How does a protein grip a surface crowded with charge? Acidic and basic side chains are well served by water, and a binder that covers them must offer something in return. That is the problem posed by a patch of helix and loop on FlgN from Desulfobacteraceae, where charged groups mingle with a few nonpolar ones.

The target sequence, possibly a single domain of the protein: MKKNFKAVEDTLNRLYDIQADHLASFDKQALPDLEQQSAERDIEVSRLIRNVDILVKQQQIETGAETESMVFFLNNRVTKLLEQNRALQVKVHAVRDNIKNRMKQLSKGTSVIGSYRSSATAASKAKVISITN

The starting binder, a nanobody numbered sequentially along its chain: DVQLQESGGGSVQAGGSLTLSCTASGLVSSLKYMGWYRQAPGKERELIATIKKSGRKIYKDSVQGRFIITRDNTGDNTKSTVTLQMNRLKPEDTAVYYCNTYDELTSLNTWGQGTRVTVSS

This is the structural model for those sequences.
Amino acid sequence: MKKNFKAVEDTLNRLYDIQADHLASFDKQALPDLEQQSAERDIEVSRLIRNVDILVKQQQIETGAETESMVFFLNNRVTKLLEQNRALQVKVHAVRDNIKNRMKQLSKGTSVIGSYRSSATAASKAKVISITN
Amino acid sequence: DVQLQESGGGSVQAGGSLTLSCTASGLVSSLKYMGWYRQAPGKERELIATIKKSGRKIYKDSVQGRFIITRDNTGDNTKSTVTLQMNRLKPEDTAVYYCNTYDELTSLNTWGQGTRVTVSS
């Protein structure tokens, strides 16, 4: 049905635009808000999955050349989204690695300074909390 | 520093409406977005609605068409206010709603204290 196909197409377009914005955010000097970006993406992905499920259930009743044309169109759009997703994974991984390396540097510096205070001052999340309390 | 002041909330019967408001003050020109998360008892917090600096709006699927986020610029570069109009409320919308913003200059999130919304059947 054209209505259910439109809902899928609209969701694909929104997800494409969101992922383009996320990709562009990595070109800026400030770190992107990865938790927010993940939440935004999850919303549209969840919507896409549900809309595709509705479309697929409807197409089990309808058959023919329209179904094949719809599948070709959707595959093209999904391929573009997967290309964006692969690029995003590379950029997110690089940011996480940079943060891990900086945390290691802080851990080494904190361990030197923190040996004055207590052996519980290791840079782990729980131990950092112990230092600050 | 950006500070957030939340208002609105309360109790309403299913089908009712409530309006939440959140005002950011301070260096608001570097805020990338403002919006709301909510956290129901025993659940993880979830993004409900956000409005980007560009004006782009994003809504969780379960609230799309029922909730409306708008930004009211004061003309004063030291304040930015967003409102969340929540219509046709359901018991499932019961949660603490947290205003949230992100300062792209400092890479810091700011969170409100939380506003309780209770929807009774």
């Amino acid at each position: 049905m054209k209505k259910n196909f439109k809902a899928v197409e609209d969701t694909l377009n929104r997800l494409y635009d969101i992922q383009a914005d996320h990709l562009a955010s990595f070109d800026k000097q400030a770190l992107p808000d990865l938790e927010q970006q993940s939440a935004e993406r999850d919303i549209e992905v969840s919507r896409l999955i549900r809309n595709v499920d509705i479309l697929v259930k409807q197409q089990q009743i309808e058959t023919g050349a329209e179904t094949e044309s719809m599948v070709f169109f959707l595959n093209n759009r999904v391929t573009k989204l997967l290309e964006q997703n692969r690029a995003l994974q590379v950029k997110v991984h690089a940011v996480r690695d940079n943060i891990k390396n900086r945390m290691k540097q802080l851990s080494k510096g904190t361990s030197v300074i923190g040996s004055y205070r207590s052996s519980a001052t290791a840079a782990s999340k729980a131990k950092v909390i112990s230092i600050t309390n | 520093d950006v500070q957030l002041q939340e208002s609105g909330g309360g109790s309403v019967q299913a089908g009712g409406s409530l309006t939440l408001s959140c005002t950011a003050s301070g260096l608001v020109s570097s805020l990338k977005y403002m919006g709301w998360y909510r956290q129901a008892p025993g659940k993880e917090r979830e993004l409900i609605a956000t409005i980007k600096k560009s004006g782009r709006k994003i809504y969780k699927d379960s609230v799309q068409g029922r909730f409306i986020i708008t930004r009211d610029n004061t003309g004063d570069n030291t304040k930015s206010t967003v409102t969340l109009q929540m219509n046709r409320l359901k018991p499932e919308d019961t949660a603490v709603y947290y205003c949230n913003t992100y300062d792209e200059l400092t890479s810091l999130n700011t969170w409100g204290q939380g506003t309780r919304v209770t929807v009774s059947s």

Every structure and binding change here is computed by a model, and none is measured. Each variant is made from the best design so far, the incumbent, which it replaces only if it is predicted to do better. All substitutions are in the binder.

The starting design has no reliably modelled pose, so its residues have no contacts we can name. What does N100->L, in CDR3, do to the bound state? It is predicted to destabilise it. The pose remains uncertain, leaving no structural explanation, and N100 stays.

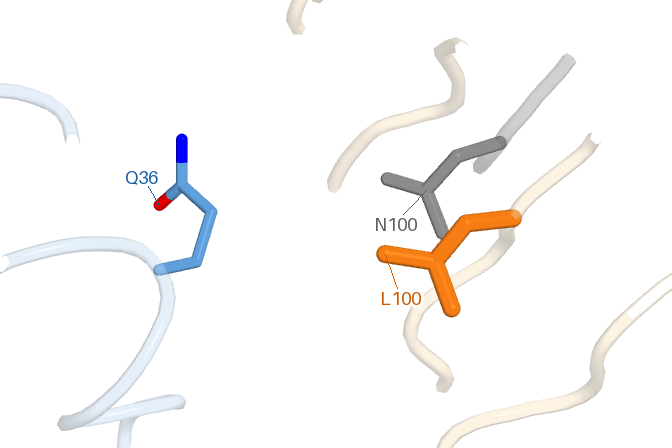
N100->L near target Q36, with the old side chain in gray, the new one in orange and the target in blue. The close-ups each come from a single predicted structure, whose polar contacts are dashed; a bond that most other predictions lack is treated as absent in the text.

Should a variant combining Y33->W in CDR1 with Y102->I in CDR3 bind worse than the incumbent? Yes, it is expected to. No dependable pose emerges, and the blame cannot be divided between the two substitutions.

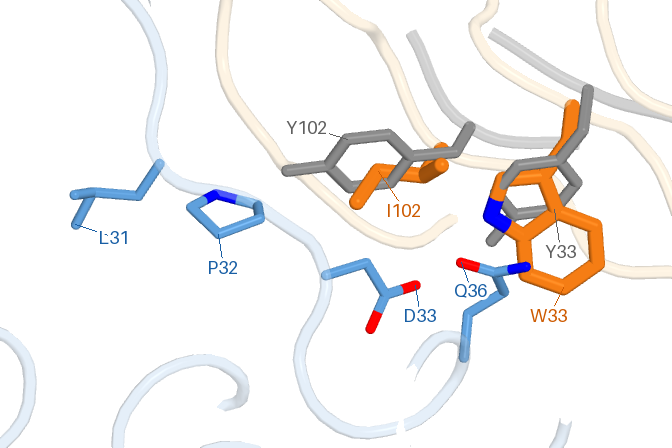
Y33->W and Y102->I with target L31, P32, D33 and Q36.

Is Y33->M, on its own, neutral for binding? No, it is predicted to be detrimental. The binder still has no clear placement, but this single substitution suggests that the tyrosine's ring or hydroxyl supplies something a flexible methionine cannot.

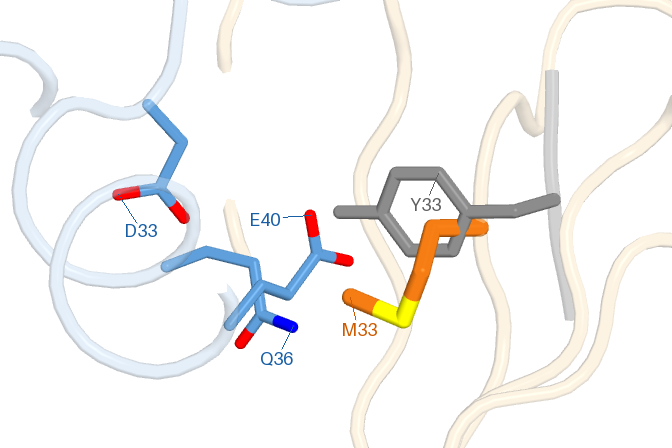
Y33->M with target D33, Q36 and E40.

How does Y33->M fare when joined by Y59->K in CDR2? It fares worse than the incumbent in the model, again without a trustworthy pose. Since the methionine is unfavourable alone, we learn little about the lysine.

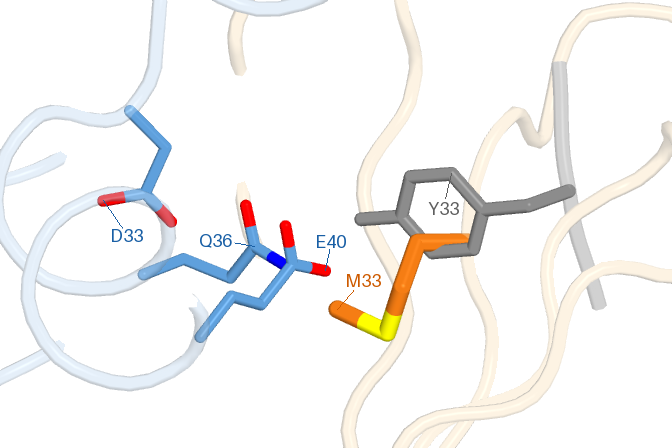
Y33->M, from the double variant, with target D33, Q36 and E40.

Is binding lost with K52->N, which removes a positive charge from CDR2? No, predicted binding is about preserved. With the pose unresolved, this says little about the lysine's role, and the incumbent keeps K52.

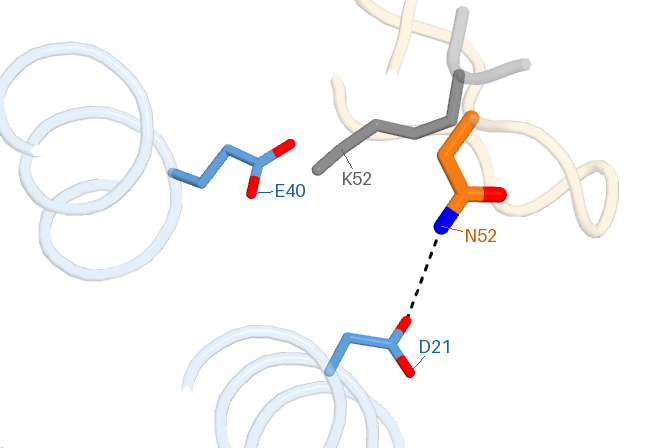
K52->N with target D21 and E40.

What becomes of the bound state with Y33->R and Y59->V together? It is computed to be less stable, and there are no reliable contacts to say why. Every variant that replaces the binder's Y33 has ranked lower, though only the methionine was tested alone.

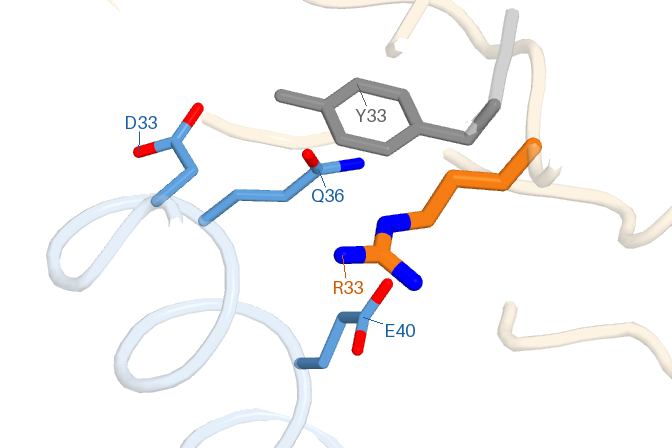
Y33->R with target D33, Q36 and E40.

Should Y102->F, which deletes just a hydroxyl from CDR3, weaken binding? No, this variant is predicted to bind better, and it becomes the incumbent. A credible pose now appears, with F102 resting against target P32 and D33. Aromatic rings sit well on proline, and phenylalanine may profit from doing so without a hydroxyl that needs water or a partner.

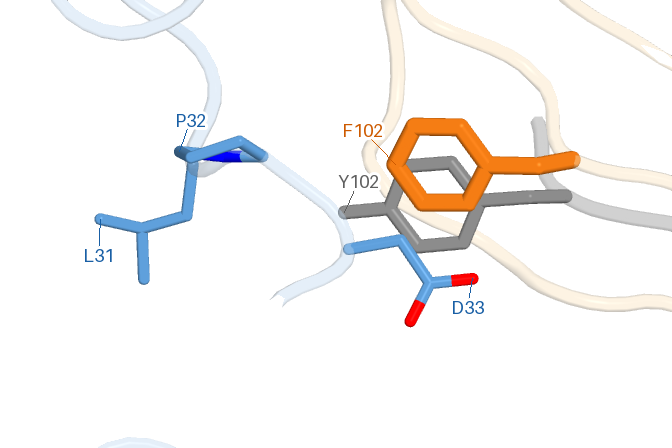
Y102->F with target L31, P32 and D33.

The binder's Y59 hydrogen-bonds through its backbone to target R47, while its L105, in CDR3, only grazes target A30. Is the combination of Y59->L and L105->T neutral? No, it is predicted to be beneficial, and both are carried forward. L59 keeps the backbone bond and T105 the faint touch. Elsewhere, binder Q64 gains a hydrogen bond to target R47, and binder R45 loses a salt bridge to target E35. A small readjustment of the interface may be responsible, but neither substitution can be credited alone.

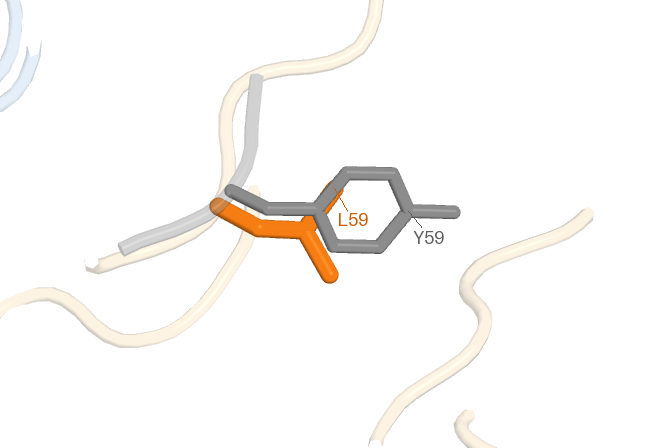
Y59->L, with no target residue close enough to be drawn.

In CDR3, S107 hydrogen-bonds to the backbone of target L31. How does S107->W fare against the incumbent? It fares far worse in the prediction. The model can no longer place the binder with confidence. A bulky indole probably cannot fit where a small hydroxyl approaches the target's main chain.

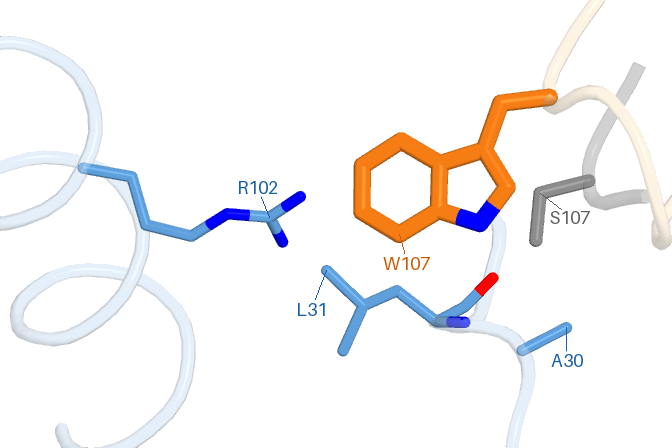
S107->W with target A30, L31 and R102.

Nearby, the binder's N109 hydrogen-bonds to target D33. Is binding lost with N109->K? No, there is a large predicted gain, and this variant takes over as incumbent. K109 lies against D33 and forms a salt bridge with it, while binder T50 picks up a hydrogen bond to target Q36. Lysine likely suits this spot because it answers the aspartate with a full opposite charge and adds a long stem for packing.

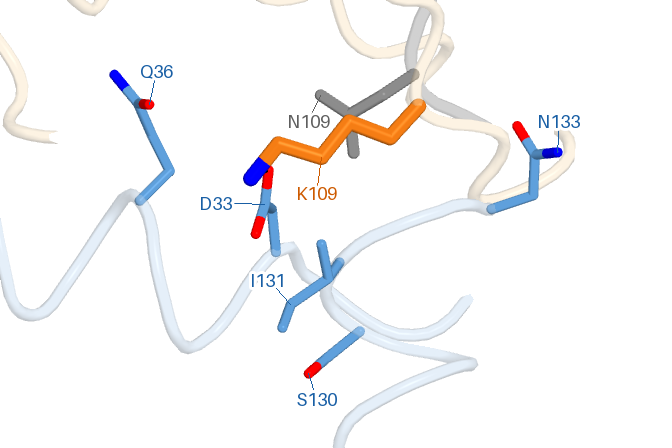
N109->K with target D33, Q36 and I131 among the residues drawn.

How does S107->Y, replacing the serine bonded to target L31, affect the bound state? The modelled complex is destabilised. Y107 leans on target A30, and the bond to L31 is gone. The binder's K32 also loses its salt bridge to target D21, along with its close approach to the like-charged K28, and binder K52 stops packing on target E40. Tyrosine has a hydroxyl too, but presumably holds it too far out to stand in for serine.

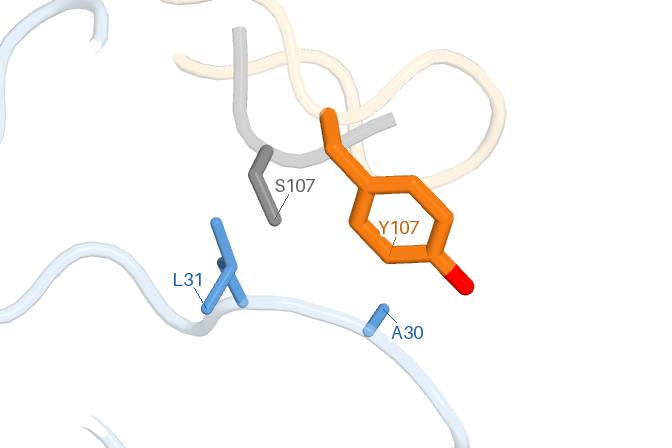
S107->Y with target A30 and L31.

In CDR2, R56 packs against target D17 and forms a salt bridge with it, while in CDR3, F102 covers target P32 and D33. Should R56->F with F102->W bind worse than the incumbent? No, it is expected to bind about the same, and the incumbent stands. F56 packs on target R14 and I18, W102 keeps the phenylalanine's partners, and binder K57 gains a backbone hydrogen bond to R14. Against that, the bridge to D17 goes, as does the packing of binder K52 on target E40 and of binder K109 on target D33. Gains and losses may simply cancel.

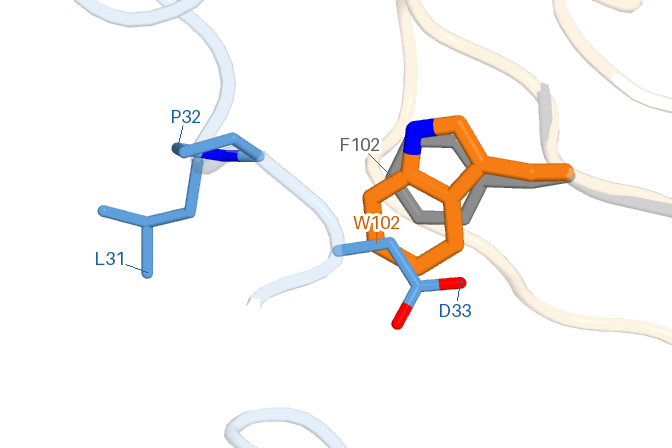
F102->W with target L31, P32 and D33.

The binder's I58, in CDR2, nestles against target I18, E40 and I43. Is I58->R a neutral change? No, it is predicted to be severely detrimental. R58 touches the same three residues and adds salt bridges to target E40 and E44, and binder R56 gains one to target D21. But the pose shifts, separating binder K32 from target D21 and K28 and breaking the hydrogen bond from binder Y37 to target Q36. A compact nonpolar side chain beside two isoleucines seems to seat the binder in a way that extra charge pairs cannot replace.

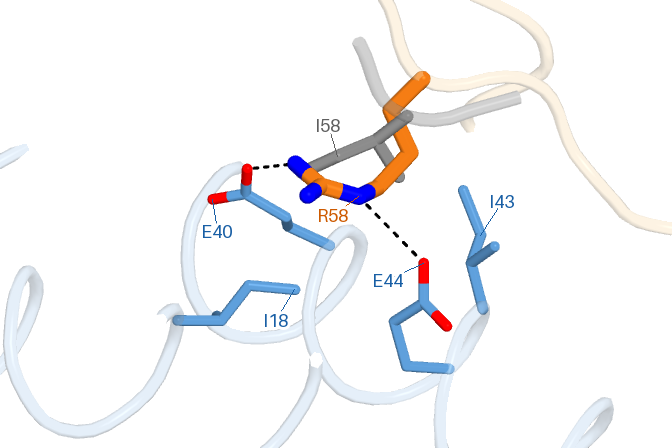
I58->R with target I18, E40, I43 and E44.

How does S107->R fare, with a long cation replacing the serine that bonds to target L31? It is computed to fare worse. R107 settles on target A30 without that bond, binder K32 again parts from target D21 and K28, and binder F102 comes off target P32. As with tyrosine, extra bulk appears to disturb contacts well beyond the substitution.

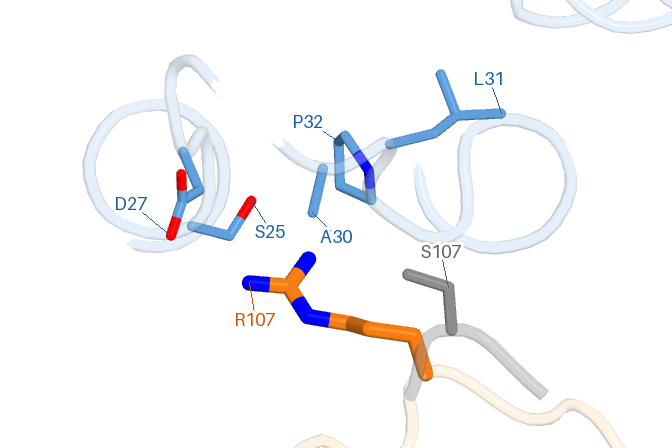
S107->R with target S25, D27, A30, L31 and P32.

Is binding lost with S107->N, which offers target L31 a modest polar amide in place of the hydroxyl? Yes, predicted binding declines. N107 also ends up on target A30 with no bond to L31. Binder K32 and K52 both lose salt bridges to target D21, and F102 leaves target P32. Polarity alone is apparently not enough, and all four replacements point to a need for serine's short reach.

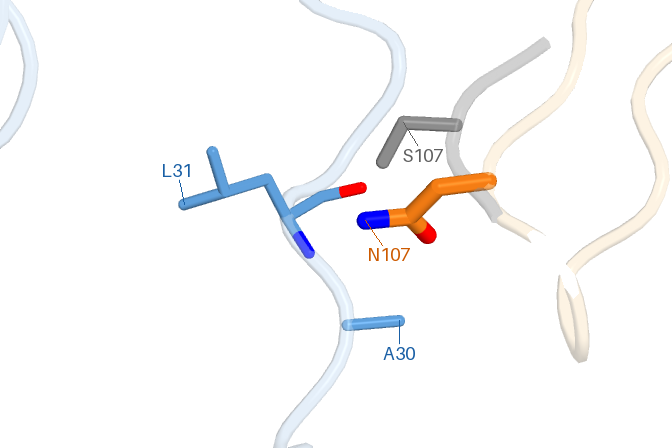
S107->N with target A30 and L31.

The best design overall carries Y59->L, Y102->F, L105->T and N109->K. It has a confidently modelled interface and is predicted to bind far better than the start.

Its sequence: DVQLQESGGGSVQAGGSLTLSCTASGLVSSLKYMGWYRQAPGKERELIATIKKSGRKILKDSVQGRFIITRDNTGDNTKSTVTLQMNRLKPEDTAVYYCNTFDETTSLKTWGQGTRVTVSS

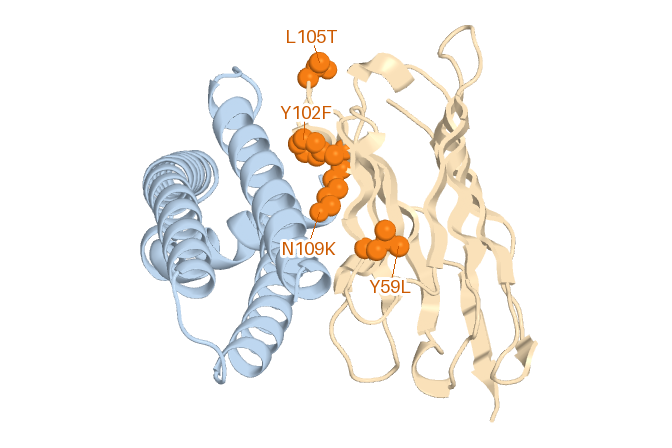
The final complex, with the target in pale blue, the binder in pale orange and the side chains that differ from the start as orange spheres.

So what does this target want? Along its loop, the predictions favor a binder with an aromatic ring at 102 over P32, phenylalanine ahead of tyrosine, a small serine at 107 bonded to the L31 backbone, and a lysine at 109 paired with D33. They also favor keeping the binder's Y33, which in the final model hydrogen-bonds to target D33 and packs on Q36. On the helices, they favor a compact hydrophobic residue at binder position 58, against target I18 and I43, with the binder's L47 also packing on I43.

Polar contacts complete the modelled interface, though most are not tested individually. Binder K32, K52 and R56 meet the target's acidic D21, E40 and D17, while binder D61 and E104 meet its basic R47, R50 and K28. Binder Y37 and T50 hydrogen-bond to target Q36, and binder Q64 and the backbone of L59 to target R47. The predictions argue against enlarging the binder's S107, replacing its Y33, or trading the snug fit of its I58 for salt bridges that move the whole pose.